# Design review: an antibody Fv against an Actinoplanes serine/threonine protein kinase

The starting design is an antibody Fv that has no reliably predicted position on its target, a serine/threonine protein kinase from Actinoplanes. The target sequence may cover just one domain of that protein. All structures and effects described here are computed from models of the interface, not measured.

Target: MQQIEITHEGVSVTSRSDPLMSLFGTEMRPGVTDVVNLPWAEITRITLTRFDVPPGYPRSTSLEIDVAWGEYVTVHEDAEGFAAAVRELCRLSGRPITEDGPIWPAPDGS

Starting design: VH: EVQLQQSGAELVRPGALVKLSCKASGFTFTDYFMHWVKQRPEQGLEWIGRIDPYYGGAIYDPKFQGKASITADTSSNTAYLQLSSLTSEDTAVYYCARALGIFTKNTMAYWGQGTSVTVSS VL: DIQMTQSPASLSVSVGETVTITCRASENINKGLAWYQQKQGKSPQLLVYAASKLADGVPSRFSGSGSGTQYSLKINSLQSEDFGNYYCQHYYSRDSWTFGGGTKLEIK

Binder residues carry the prefix H: for the heavy chain or L: for the light chain, and residues without a prefix belong to the target. Numbering runs sequentially along each chain and follows no antibody scheme. Each trial mutates the incumbent, the best design so far, and is compared with it.

## Trial 1: H:Y55L, H:I102E and H:F103P

With H:Y55L in CDR-H2 and H:I102E and H:F103P in CDR-H3, computed binding goes down. The mutations remove two aromatic rings and add a negative charge, but neither design is placed with enough certainty for contacts to explain the loss. The starting design remains the incumbent.

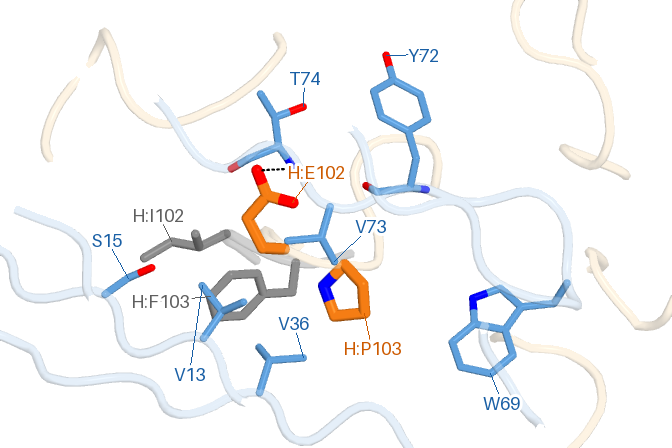
H:F103P and H:I102E are shown with old side chains in gray, new ones in orange, and target residues including V13, S15, V36 and V73 in blue. The close-ups each come from a single predicted structure, whose polar contacts are dashed; the discussion ignores those that don't recur across predictions.

## Trial 2: H:G57T, L:N30Y and L:G32A

H:G57T in CDR-H2 joins L:N30Y and L:G32A in CDR-L1, and computed binding goes up sharply. The Fv now takes a defined position, with H:T57 against F51, L:Y30 grazing A68 and W69, and L:A32 just reaching W69. Added nonpolar surface beside the target's aromatic rings plausibly helps, although no single mutation can take the credit. All three carry forward.

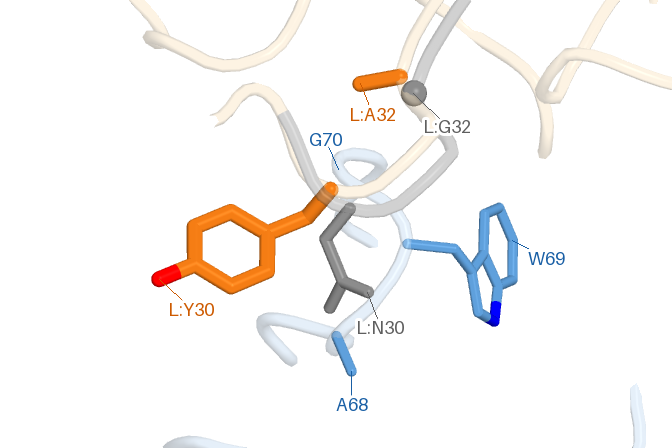
L:N30Y and L:G32A appear beside target residues A68, W69 and G70.

## Trial 3: H:T28Q

After H:T28Q in CDR-H1, computed binding goes up. Glutamine is longer and more flexible than threonine, yet both only brush S17 and R29, so the contacts do not explain the gain. H:Q28 becomes part of the incumbent.

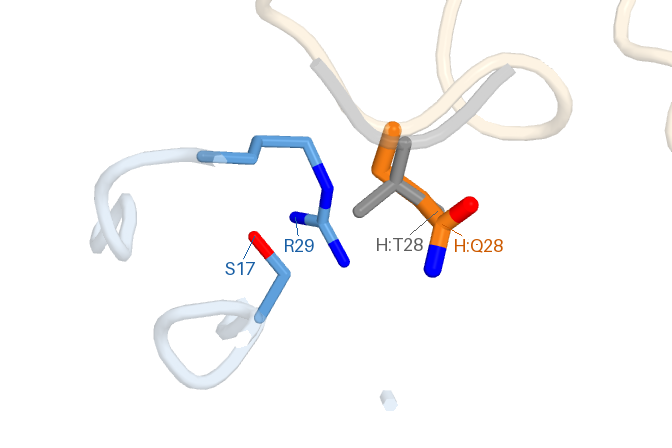
H:T28Q is shown with target residues S17 and R29.

## Trial 4: H:G26D, H:Y54T and H:K105D

Combining H:G26D, H:Y54T and H:K105D, one in each heavy-chain CDR, sends computed binding far down. In the incumbent, H:Y54 lies against R59 and H76 and hydrogen-bonds to D78. H:K105 hydrogen-bonds to T74 and makes a backbone bond with E71, while H:G26 skims R29 and P30.

The variant has no dependable placement. Losing the tyrosine ring or bringing an acid near E71 could each be responsible, and the mutations are dropped.

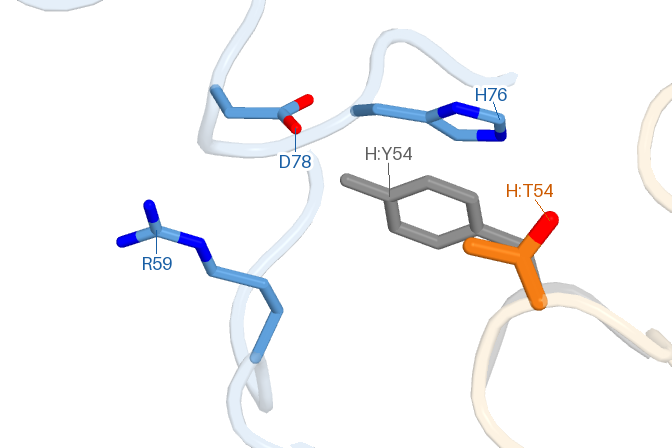
H:Y54T is shown with target residues R59, H76 and D78, with the variant laid onto the earlier design's pose.

## Trial 5: H:G26L, H:I102P and L:Y92K

When H:G26L and H:I102P are combined with L:Y92K in CDR-L3, computed binding goes up by a wide margin. H:L26 lightly meets L20, M28 and R29. H:P102 keeps the isoleucine's contact with S15 and adds D34, and L:K92 rests on G70, where the tyrosine had no lasting partner.

Elsewhere, H:Y54 settles against D78, H:F103 reaches T14, and framework residue H:A72 gains a backbone hydrogen bond to Y57. H:F33 leaves Y72, and H:N106 leaves E71. Proline restricts the backbone and may hold CDR-H3 in a useful shape, but its effect is not isolated. All three mutations enter the incumbent.

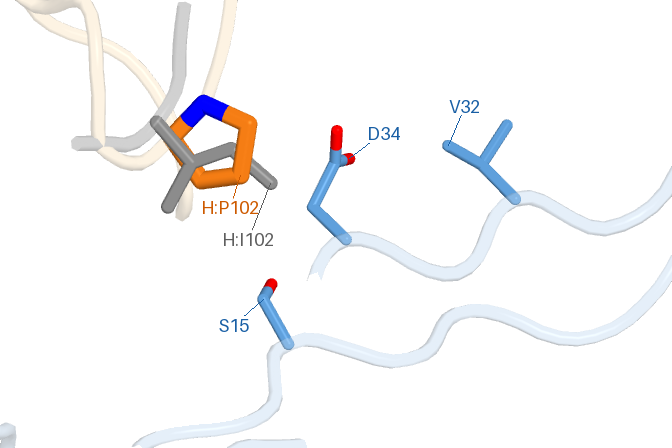
H:I102P appears with target residues S15, V32 and D34.

## Trial 6: H:K105S, L:Y91G and L:K92Y

With H:K105S, L:Y91G and the reversion L:K92Y, computed binding goes down steeply. The short H:S105 touches Y72 but lacks the lysine's hydrogen bond to T74. L:G91 gives up the tyrosine's packing against E71 and only grazes G70, while L:Y92 retains contact with G70.

CDR-H2 also changes: H:Y54 and H:Y55 both lose R59, and H:Y55 loses S62. New hydrogen bonds from H:R50 to Y72 and H:D52 to H76 apparently fail to compensate. The incumbent stands.

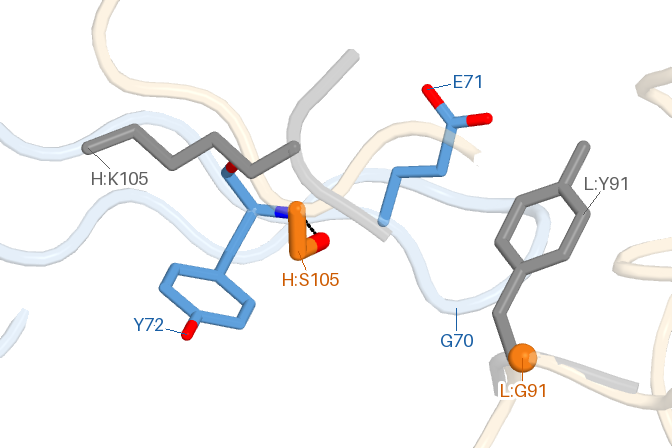
H:K105S and L:Y91G are shown with target residues G70, E71 and Y72, with the old binder laid onto the new pose.

## Trial 7: H:Q28V

H:Q28V leaves computed binding about the same. The small, nonpolar valine makes the same glancing contacts with S17 and R29 as glutamine, which suggests that the amide is dispensable here. The incumbent keeps H:Q28.

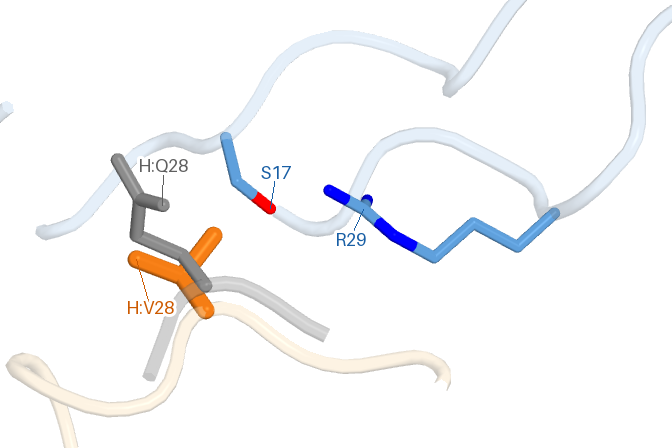
H:Q28V appears beside target residues S17 and R29.

## Trial 8: H:Q28Y, H:D31H and L:K92Y

H:Q28Y and H:D31H in CDR-H1, together with L:K92Y, bring computed binding down heavily. Locally, CDR-H1 gains contact. H:Y28 spreads over S17, R29, G31 and V32 and hydrogen-bonds to the P30 backbone. H:H31 bonds to S17, whereas the aspartate only skimmed M1, S15 and H76.

However, L:Y92 loses G70, H:Y54 loses packing against R59 and D78, and H:Y55 loses R59. Bulk at the edge may shift the Fv away from more valuable CDR-H2 contacts. None of these mutations is kept.

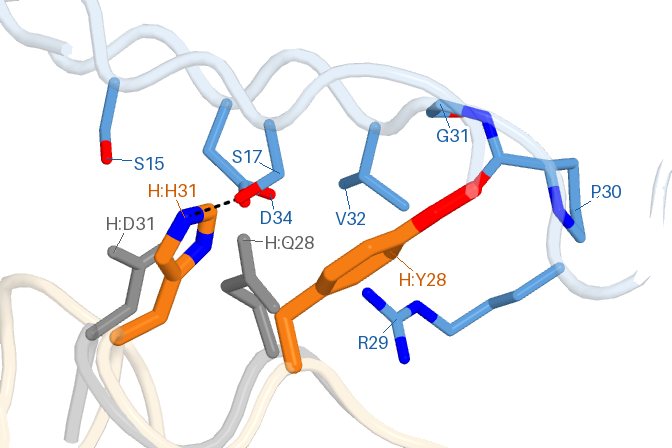
H:Q28Y and H:D31H are shown with target residues including S17, R29, P30 and V32, with the old binder laid onto the new pose.

## Trial 9: H:Y54G

With H:Y54G alone, computed binding goes down sharply. The tyrosine lies against R59, H76 and D78 and hydrogen-bonds to both the side chain and backbone of D78, while glycine holds no stable contact. Neighbouring H:Y55 also loses packing with T61 and S62 and its bond to the E77 backbone.

This single mutation suggests that H:Y54 both grips the target and helps seat its neighbour. The tyrosine stays.

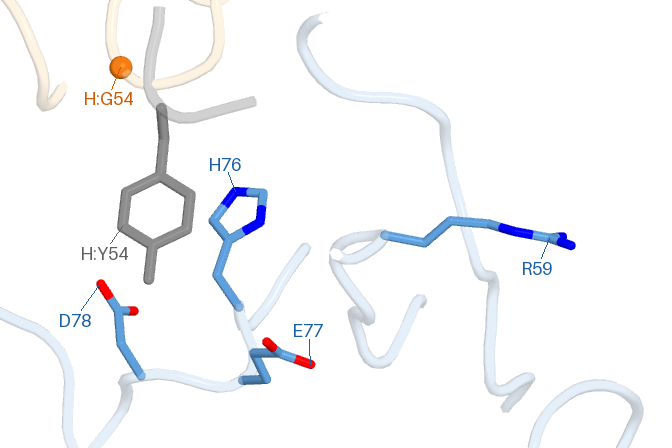
H:Y54G appears with target residues R59, H76, E77 and D78.

## Trial 10: H:Q28N

After H:Q28N, computed binding is essentially unchanged. Asparagine turns a faint contact with R29 into a hydrogen bond. Such a bond at an exposed edge may gain little, since it replaces bonds to water. H:Q28 remains in the incumbent.

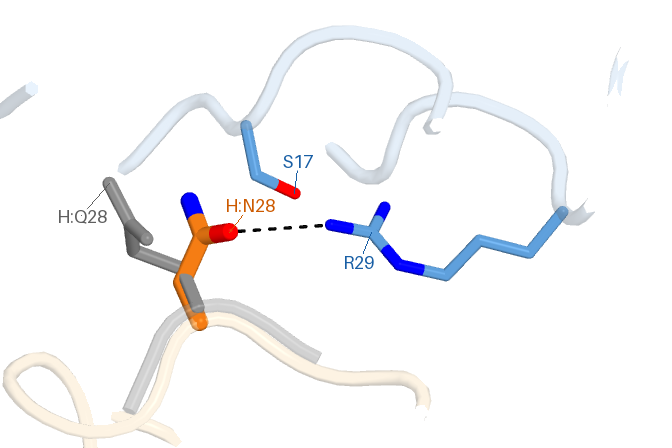
H:Q28N is drawn with target residues S17 and R29.

## Trial 11: L:R94P

L:R94P in CDR-L3 takes computed binding down. Arginine forms salt bridges with E64 and D66 and leans on Y72, whereas proline keeps only the Y72 contact. The mutation also removes a positive charge close to R45, but the salt bridges seem to be worth more than that relief. Proline may additionally constrain the loop. L:R94 is retained.

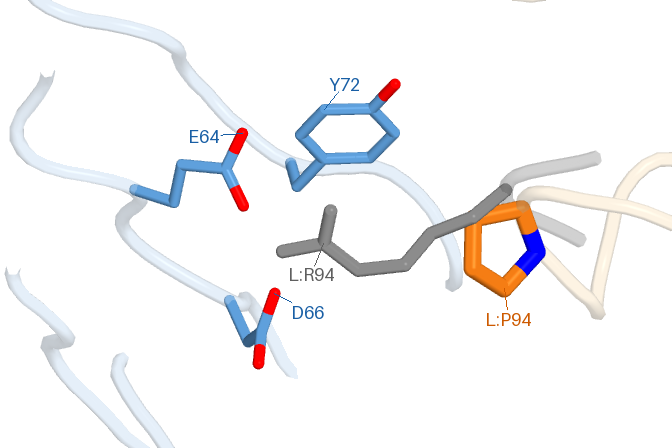
L:R94P is shown with target residues E64, D66 and Y72.

## Trial 12: H:L26M, H:Y54H and H:G56Y

When H:L26M, H:Y54H and H:G56Y are made together, computed binding goes down. H:M26 stays marginal near M28 and R29, and H:Y56 presses against P54, which glycine only grazed. H:H54 keeps H76 but loses R59 and D78, while H:Y55 loses R59 and T61. Histidine probably supplies part of the tyrosine's ring contact without its reach to D78. The incumbent is unchanged.

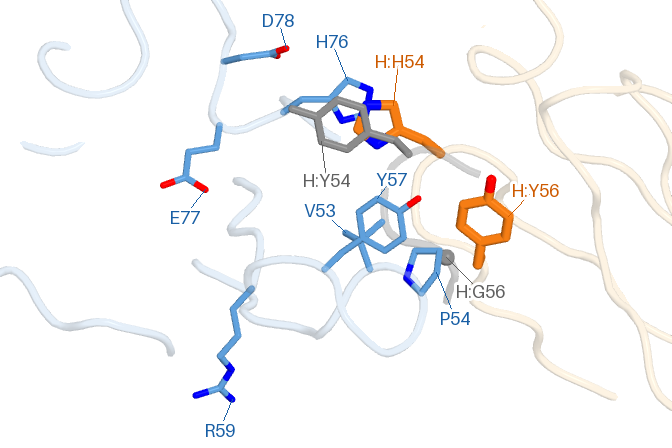
H:Y54H and H:G56Y appear with target residues including P54, Y57, R59, H76 and D78.

## Trial 13: H:Y32K

H:Y32K in CDR-H1 drives computed binding far down. The tyrosine only brushes V32 and the lysine finds no steady partner, so direct contacts hardly explain so large a loss. Elsewhere, H:Y54 loses packing against D78 and H:A72 loses its bond to Y57. The ring may therefore support the arrangement of the heavy-chain loops. H:Y32 stays.

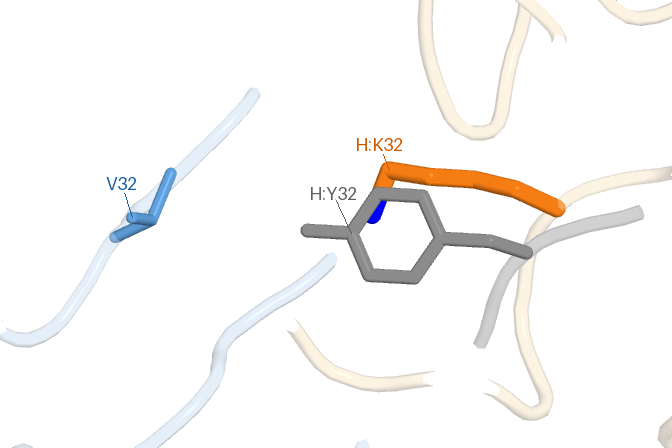
H:Y32K is drawn beside target residue V32.

## Trial 14: H:F27M, H:G56A and L:R94L

With H:F27M, H:G56A and L:R94L, computed binding goes down a long way. H:M27 grazes R29 as phenylalanine did, and H:A56 makes firmer contact with Y57. L:L94, like proline before it, preserves Y72 but forfeits the salt bridges to E64 and D66. Both H:Y54 and H:Y55 also lose R59. The missing charge probably contributes, though its share cannot be separated. The variant is set aside.

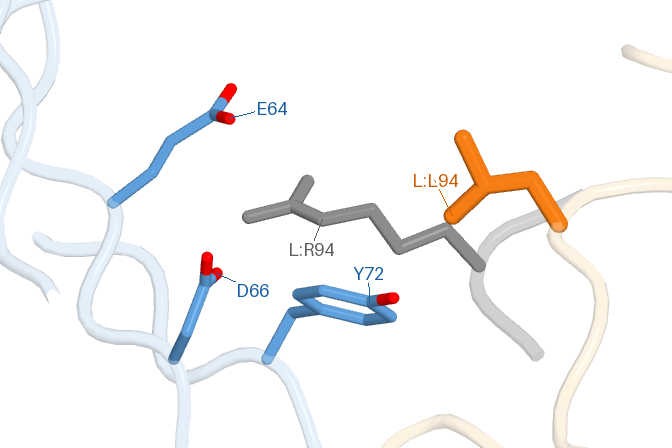
L:R94L appears with target residues E64, D66 and Y72.

## Trial 15: H:D31E, H:Y54D and L:Y30F

H:D31E, H:Y54D and L:Y30F together send computed binding steeply down, and the Fv's position becomes uncertain. Two of the mutations are conservative, lengthening the lightly engaged H:D31 and removing the hydroxyl from L:Y30, which rests on W69 in the incumbent. H:Y54D is the likeliest cause, since it replaces a ring and hydrogen-bond donor with a negative charge near D78. The incumbent holds.

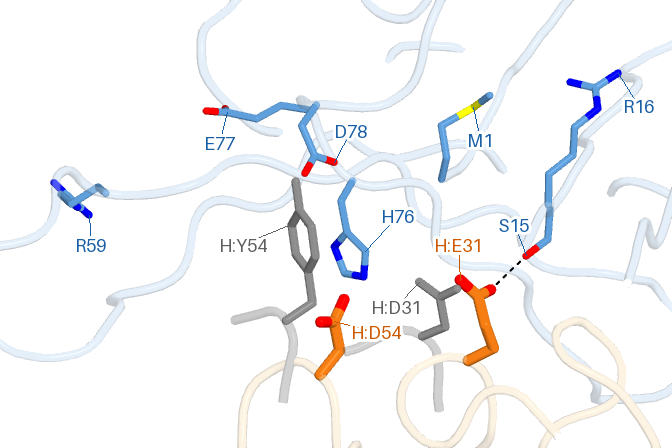
H:Y54D and H:D31E are shown with target residues including M1, S15, R59, H76 and D78.

## Trial 16: H:D31Q, H:Y54D and H:Y55W

After H:D31Q, H:Y54D and H:Y55W, computed binding goes down sharply, with no trustworthy placement for the variant. In the incumbent, H:Y55 fits among F51, V53, R59, S60, T61, S62 and H76 and hydrogen-bonds to the backbones of T61 and E77. Tryptophan is larger and lacks the hydroxyl, so it may fit poorly, but H:Y54D could account for the loss by itself. The mutations are not adopted.

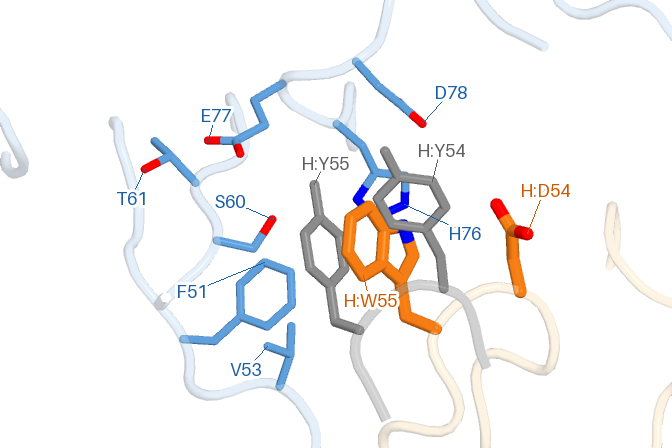
H:Y55W and H:Y54D appear with target residues including F51, V53, T61, H76, E77 and D78.

## The final design and what the target favors

The best design is the one from trial 5. It carries H:G26L, H:T28Q, H:G57T, H:I102P, L:N30Y, L:G32A and L:Y92K. Its computed binding is far above that of the start, and its interface is predicted with confidence.

Final design: VH: EVQLQQSGAELVRPGALVKLSCKASLFQFTDYFMHWVKQRPEQGLEWIGRIDPYYGTAIYDPKFQGKASITADTSSNTAYLQLSSLTSEDTAVYYCARALGPFTKNTMAYWGQGTSVTVSS VL: DIQMTQSPASLSVSVGETVTITCRASENIYKALAWYQQKQGKSPQLLVYAASKLADGVPSRFSGSGSGTQYSLKINSLQSEDFGNYYCQHYKSRDSWTFGGGTKLEIK

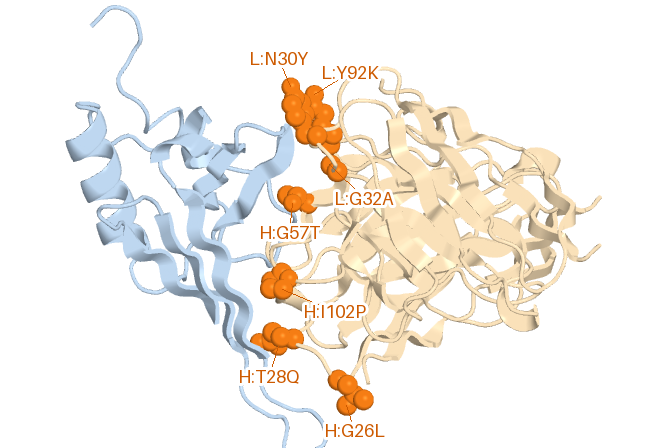
The whole final complex shows the target in pale blue, the binder in pale orange, and side chains that differ from the start as orange spheres.

The predictions favor an interface built around H:Y54 and H:Y55, where tyrosine offers both a broad ring and hydrogen bonding to the surface spanning R59 to S62 and H76 to D78. Every variant that replaces either residue fares worse, although only H:Y54 is tested alone. Single mutations also support a long, positive side chain at L:R94, facing E64 and D66, and keeping tyrosine at H:Y32 despite its slight contact.

Other preferences rest on modelled contacts and grouped mutations. CDR-H3 presents a rigid H:P102 to S15 and D34, a hydrophobic H:F103 to the patch around V13, V36 and V73, and a long hydrogen-bond donor, H:K105, to T74. Around them, the small H:T57 meets F51, the aromatic L:Y30 and L:Y91 meet W69 and E71 respectively, L:K92 meets G70, and the H:A72 backbone bonds to Y57. H:Q28 is more permissive, with valine or asparagine serving about equally well.

The predictions argue against small or acidic replacements for H:Y54, uncharged replacements for L:R94, and added bulk in CDR-H1 that comes at the expense of CDR-H2. Above all, they favor designs that keep H:Y54 and H:Y55 seated against the target.